Biochemist: The target is a phage head completion protein from Eubacteriales.

Target sequence: MSAIIRNFKPYTLQKRTKKQNKSGQWVYDWEDVKTIDIAIYPANYTILTSANQKYAESTNTGLTPEKDIKAEINRIYVNDNEVYEITFSNPIGKFTQLYLKQVIFNG

Starting minibinder: MSEKDKNKKVLRRVRMASDDGIRVTITLSRIDDKYEIKVNQKYRDEKGKPNEIIAISEKDTREAAEKEMDDQVEHYVEFMEEDEEFYEDEELNQ

In silico complex, binder last:
Amino acid sequence: MSAIIRNFKPYTLQKRTKKQNKSGQWVYDWEDVKTIDIAIYPANYTILTSANQKYAESTNTGLTPEKDIKAEINRIYVNDNEVYEITFSNPIGKFTQLYLKQVIFNG
Amino acid sequence: MSEKDKNKKVLRRVRMASDDGIRVTITLSRIDDKYEIKVNQKYRDEKGKPNEIIAISEKDTREAAEKEMDDQVEHYVEFMEEDEEFYEDEELNQ
């Protein structure tokens, strides 16, 4: 007998892009794409997928209506000191399931 | 289901299925002195091929494990919404 609770909060979806540094080398950078709503939950998982996928570890799971999220291209920006890397993105059903790894930058 | 190298006891199992063939089993087990929450999601990908996600979490206490189990059950109920066709919650006593 629990109510359905959605803890959506806005986050910035970022996209990895290539640009040249001052030495002319191609390096990756992160550009903002848009704001998306994600309900993020704490959960330490070892993720096992189909036989052709490798194990991944995550610190969080997420649920979002945004369907255009790819693990190798995108990350979730929280603030200057915190992002979520996406270890697995599964856009199935009405939502995208996200498996996330929290990265904290301050020492 | 029984593993000879571990003292595993399944305490609770929740199964869900949607109209479009997503099937989820969430299992709470005691393994030795720890508790395991295992989510097994079976579905068809965009090309119609069978696929599977297994997510495993471990907790030190039964209280923490039961909270995680309840949270995962609620999460997947929200995931399926009106598309839920089947739901079964089974306590597996001693």

Structural biologist: Every structure and outcome here is predicted by computer, and no binding has been measured.

Biochemist: With the starting binder as our template, how would you characterise the impact of I56A+E78L on the bound state?

Structural biologist: It is predicted to be greatly stabilised. In the binder's first helix, E78 touches target I4, whereas L78 reaches I4, I5 and L63, a greasy patch that plausibly suits leucine better than a charge. On binder strand 4, A56 keeps isoleucine's backbone hydrogen bond to target T46. Neither mutation can claim sole credit, and both enter the template.

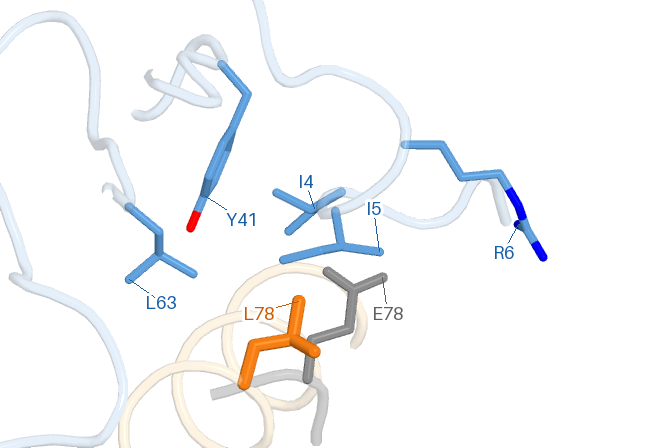
E78L near target I4, I5 and L63, with the old side chain gray, the new one orange and target residues blue. Only one of the repeated predictions is pictured each time, with dashes for its possible hydrogen bonds; only those that persist from model to model count as bonds in the text.

Biochemist: Were the binder to carry I22V+Q72R, how would it fare against that template?

Structural biologist: Far worse, by prediction. I22, on strand 2, rests against target I92, and helical Q72 against target Y45. Valine shortens one side chain and arginine adds length and charge to the other, but the mutant cannot be placed reliably enough to say what changes.

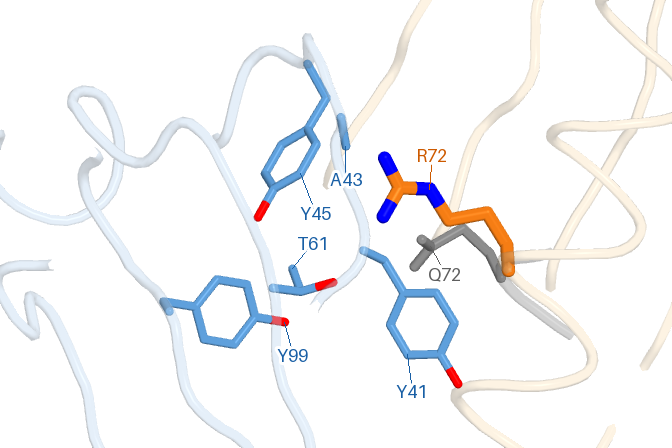
Q72R with target Y41, Y45 and T61.

Biochemist: Does I53V+E74R hurt binding?

Structural biologist: Yes, predicted binding suffers badly. Strand 4's I53 nestles among target I47, F88 and Y99, and helical E74 touches target I4. Trimming the isoleucine might leave a gap, but the mutant's position is too uncertain to separate that from the charge reversal.

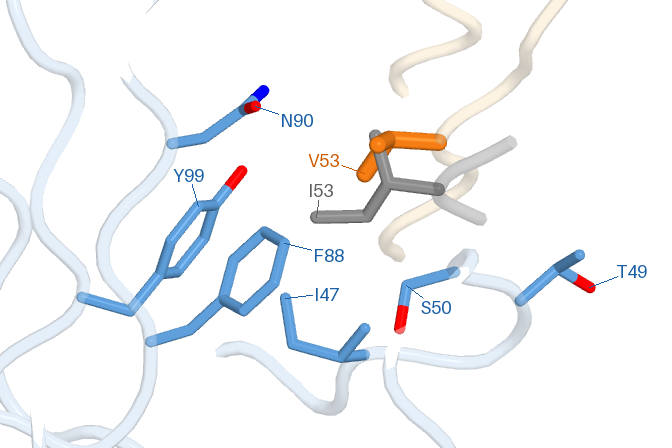
I53V with target I47, F88 and Y99.

Biochemist: True or false: S57T+Q72A would outperform the template.

Structural biologist: False, it is expected to underperform by a wide margin. On strand 4, T57 preserves serine's hydrogen bond to the target's N44 backbone and its contact with Y45. A72 gives up glutamine's packing against Y45, making a backbone bond to target Y41 instead, while binder H75 and Y76 lose contacts with target Q97. Alanine may be too small here.

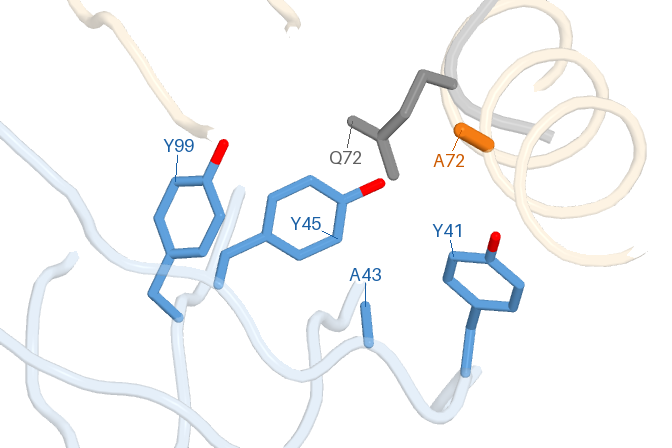
Q72A with target Y41, A43 and Y45.

Biochemist: What's the effect of D20W+F79L on binding?

Structural biologist: Positive, in the prediction. Loop residue D20 only grazes target I92, while tryptophan lays its broad ring against I92 and G93. In the helix, L79 keeps phenylalanine's contacts with target L63 and F95 and adds I92, though it gives up others, including Q97 and a backbone bond to K94. Better nonpolar cover of I92 may explain the joint gain. Both mutations carry forward.

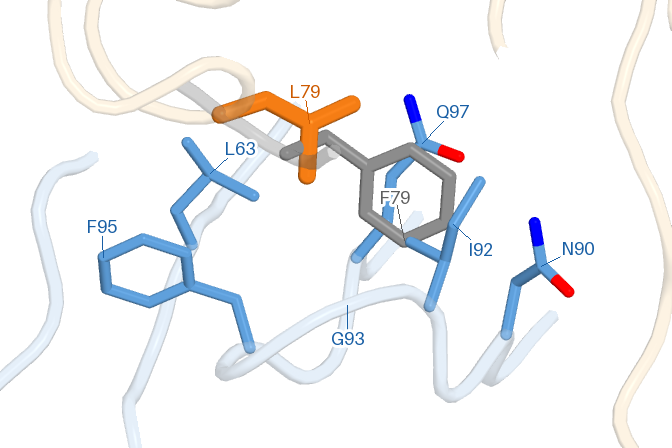
F79L with target L63, I92 and F95.

Biochemist: If Q72H+Y87V were made, would it lose grip on the target?

Structural biologist: Yes, its modelled grip loosens. In this template, Q72 lies against target A43 and Y45 and hydrogen bonds to Y45, T61 and the P42 backbone. The stiffer histidine holds none of these steadily. Position 87, on strand 5, has no lasting target contact either way, so I suspect Q72H, although Y87V could affect the fold.

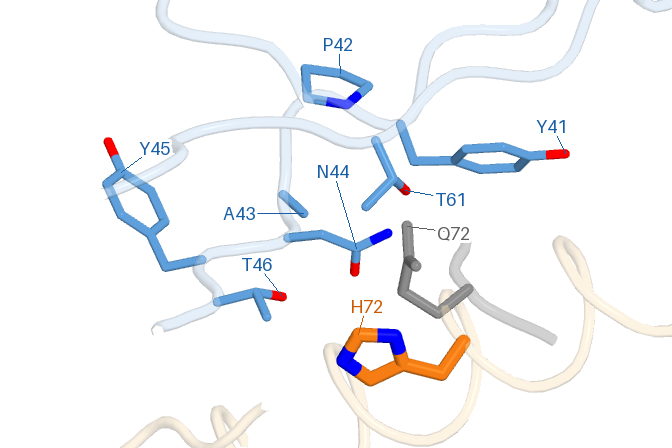
Q72H with target P42, A43, Y45 and T61.

Biochemist: How does S57A+D71H affect the bound state?

Structural biologist: The model has it destabilised. A57 still touches target Y45, but without a hydroxyl it loses the bond to the N44 backbone. Helical D71 sits against target Y41 and P42; histidine trades P42 for I4, and neighbouring Q72 loses its bond to target T61. Either lost bond could matter.

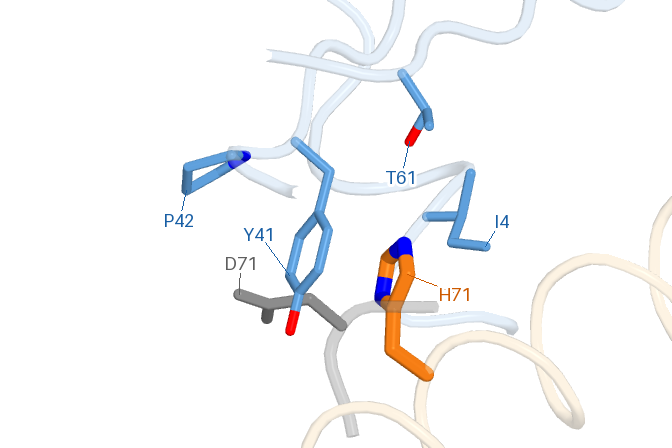
D71H with target I4, Y41 and P42.

Biochemist: How would a binder carrying E68G+D89S fare?

Structural biologist: Likely worse than the template. Helical E68 leans on target A43, whereas glycine merely brushes Y45 and tends to weaken helices. Binder Q72 also loses its bond to target Y45. Position 89, on strand 5, makes no consistent target contact as either residue, so the glycine is the likelier cause.

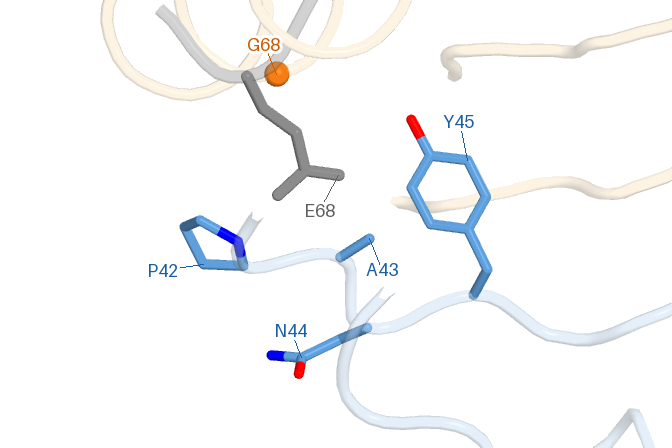
E68G with target A43, N44 and Y45.

Biochemist: Does E46R+D71T hurt binding?

Structural biologist: Yes, severely, according to the prediction. Binder loop residue 46 touches target P91 as glutamate or arginine. T71 keeps target Y41 but loses P42, and Q72's bond to target T61 goes again. Both mutations remove negative charge, and threonine suits helices poorly, but the contacts hardly explain so large a drop.

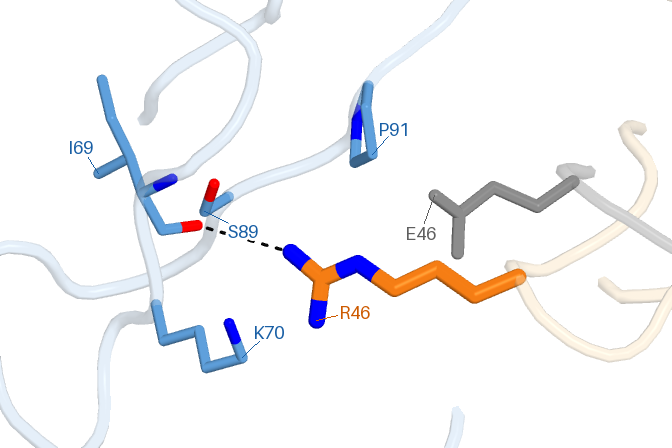
E46R with target K70, S89 and P91.

Biochemist: True or false: I22A+L79A would beat the template.

Structural biologist: False, it is predicted to fall far short. A22 still touches target I92, but A79 retains only L63 from leucine's packing against L63, I92 and F95. The binder shifts, forming backbone bonds from A79 to target K94 and F95, while binder Y43 leaves I92. Those bonds apparently cannot replace the missing nonpolar bulk.

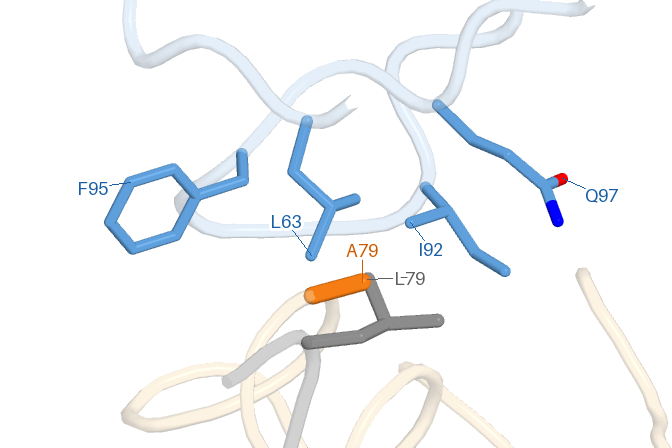
L79A with target L63, I92 and F95.

Biochemist: What does A55K+L78R do to binding?

Structural biologist: Negative, and strongly so in the model. On strand 4, A55 touches target Y45; lysine extends to I47 and hydrogen bonds to Y99, which binder I53 stops touching. R78 exchanges leucine's contact with target F8 for I4, N7 and L63. Both put charge against largely nonpolar surfaces, which may cost more than the new contacts return.

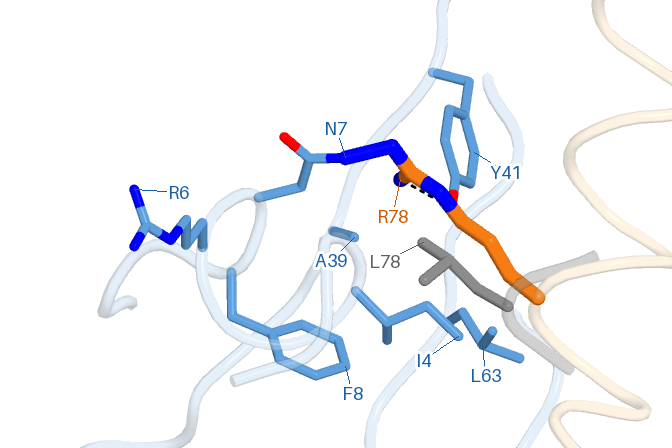
L78R with target I4, N7, F8 and L63.

Biochemist: Would E52T lose grip?

Structural biologist: No, its predicted grip tightens. This strand 4 position only skims target T49 and S50, with threonine also brushing A51. The gains lie nearby: binder N51 now touches target A51 and bonds to its backbone, and binder A56 adds a bond to target T46. Threonine favors strands, so it may steady this edge for pairing. E52T joins the template.

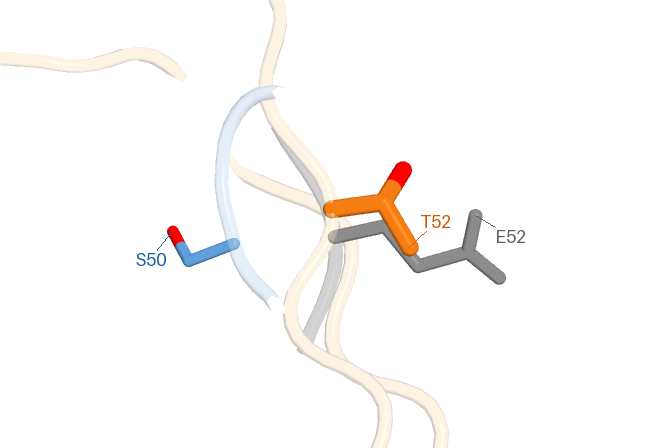
E52T beside target S50.

Biochemist: What is the impact of E68V+H75F on the bound state?

Structural biologist: It is computed to be less stable. E68 now touches target A43 and bonds to the N44 backbone, while valine scarcely reaches A43. Helical H75 sits against target Y41, T61 and L63 and bonds to Q97; phenylalanine keeps the packing but cannot make that bond. Strand pairing changes too, with binder A56 losing bonds to target T46 and I47.

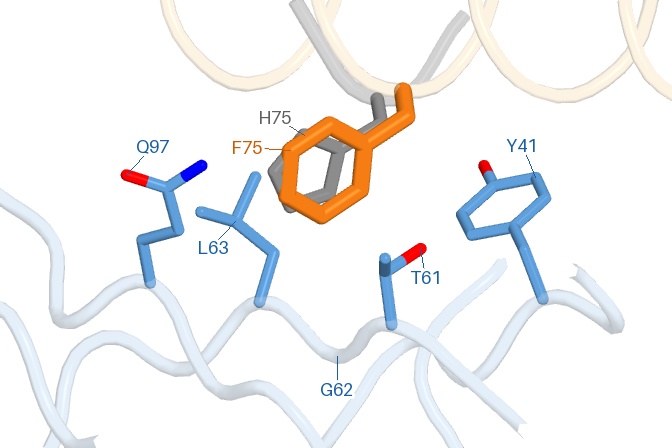
H75F with target Y41, T61, L63 and Q97.

Biochemist: Were the binder to carry K59F+H75F, how would it compare?

Structural biologist: Likely far worse than the template. Strand 4's K59 hydrogen bonds to target N44, and phenylalanine finds no stable partner there. F75 again touches target Q97 without bonding to it, so both substitutions sacrifice a polar link.

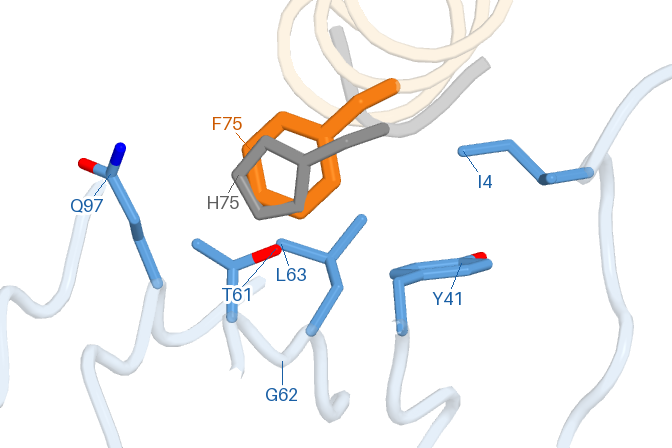
H75F, in the K59F+H75F mutant, with target Y41, L63 and Q97.

Biochemist: Does H75F alone hurt binding?

Structural biologist: Yes, predicted binding weakens. The ring keeps histidine's target neighbours and adds G62, yet the Q97 bond is gone and binder A56 lets go of target I47. This site seems to prefer a ring that can hydrogen bond. The drop is smaller than with K59F included, suggesting that K59 contributes too.

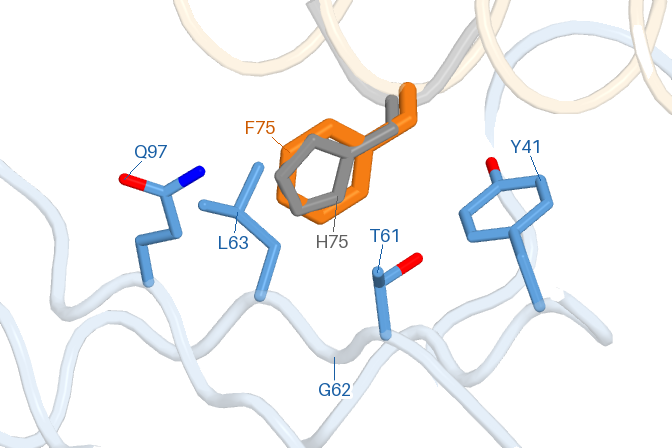
H75F with target Y41, T61, G62, L63 and Q97.

Biochemist: True or false: I54E+Q72R would outperform the template.

Structural biologist: False, it is expected to do much worse. On strand 4, I54 pairs its backbone with target T49; glutamate pairs with L48 instead, and binder A56 loses its bonds to target T46 and I47. Glutamate favors strands less than isoleucine does. R72 still bonds to target Y45 and T61, though it leaves A43, so those bonds alone are apparently not enough.

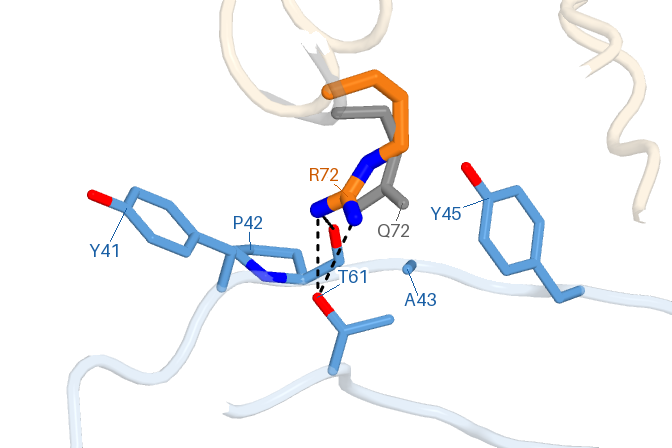
Q72R with target P42, Y45 and T61.

Biochemist: And the effect of E68V alone?

Structural biologist: Negative, as modelled. Valine cannot make glutamate's bond to the target's N44 backbone and hardly touches A43, and binder A56 again loses its strand bonds. As with glycine, the side chain may lack the reach and helix preference this position needs.

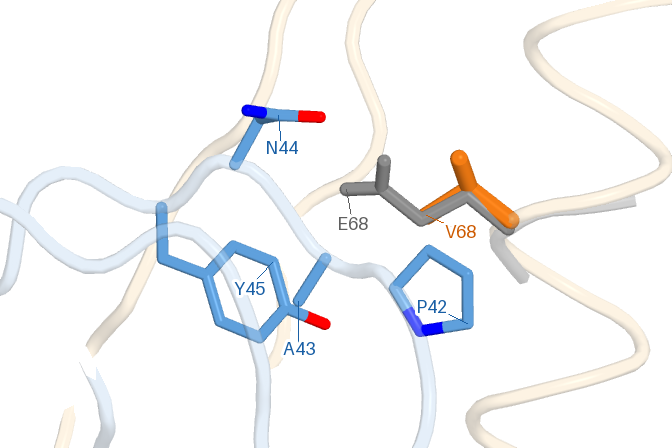
E68V with target A43, N44 and Y45.

Biochemist: Which design comes out best?

Structural biologist: The one carrying D20W+E52T+I56A+E78L+F79L, confidently placed and predicted to bind far better than the start.

Final sequence: MSEKDKNKKVLRRVRMASDWGIRVTITLSRIDDKYEIKVNQKYRDEKGKPNTIIAASEKDTREAAEKEMDDQVEHYVLLMEEDEEFYEDEELNQ

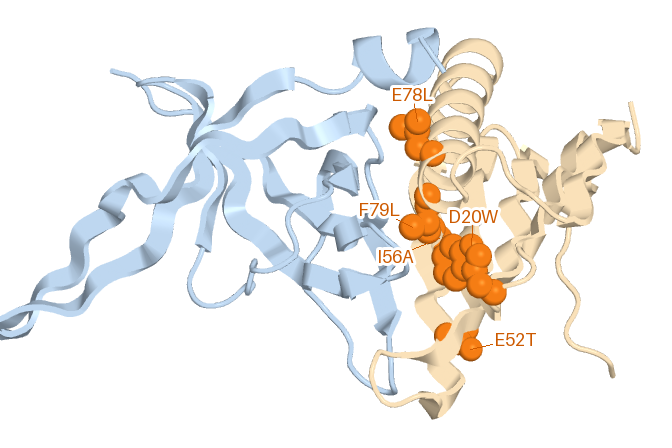
The final complex, with the target pale blue, the binder pale orange and side chains that differ from the start as orange spheres.

Biochemist: So what does this target want from a binder?

Structural biologist: The predictions favor substantial nonpolar side chains at two patches: binder W20, I22 and L79 around target I92, with L79 also reaching L63 and F95, and binder L78 against target I4 and F8. They also favor a strand paired with target T46 to T49, with threonine at binder 52, isoleucines at 53 and 54, and alanines at 55 and 56.

Between these regions, they favor polar side chains that hydrogen bond: binder S57, K59 and E68 to target N44, Q72 to Y45 and T61, and H75 to Q97. They argue against nonpolar replacements there, most directly at 68 and 75. On the weaker evidence of paired mutations, avoid replacing D71 or Q72, shrinking 22, 53 or 79, or putting charge at 54, 55 or 78.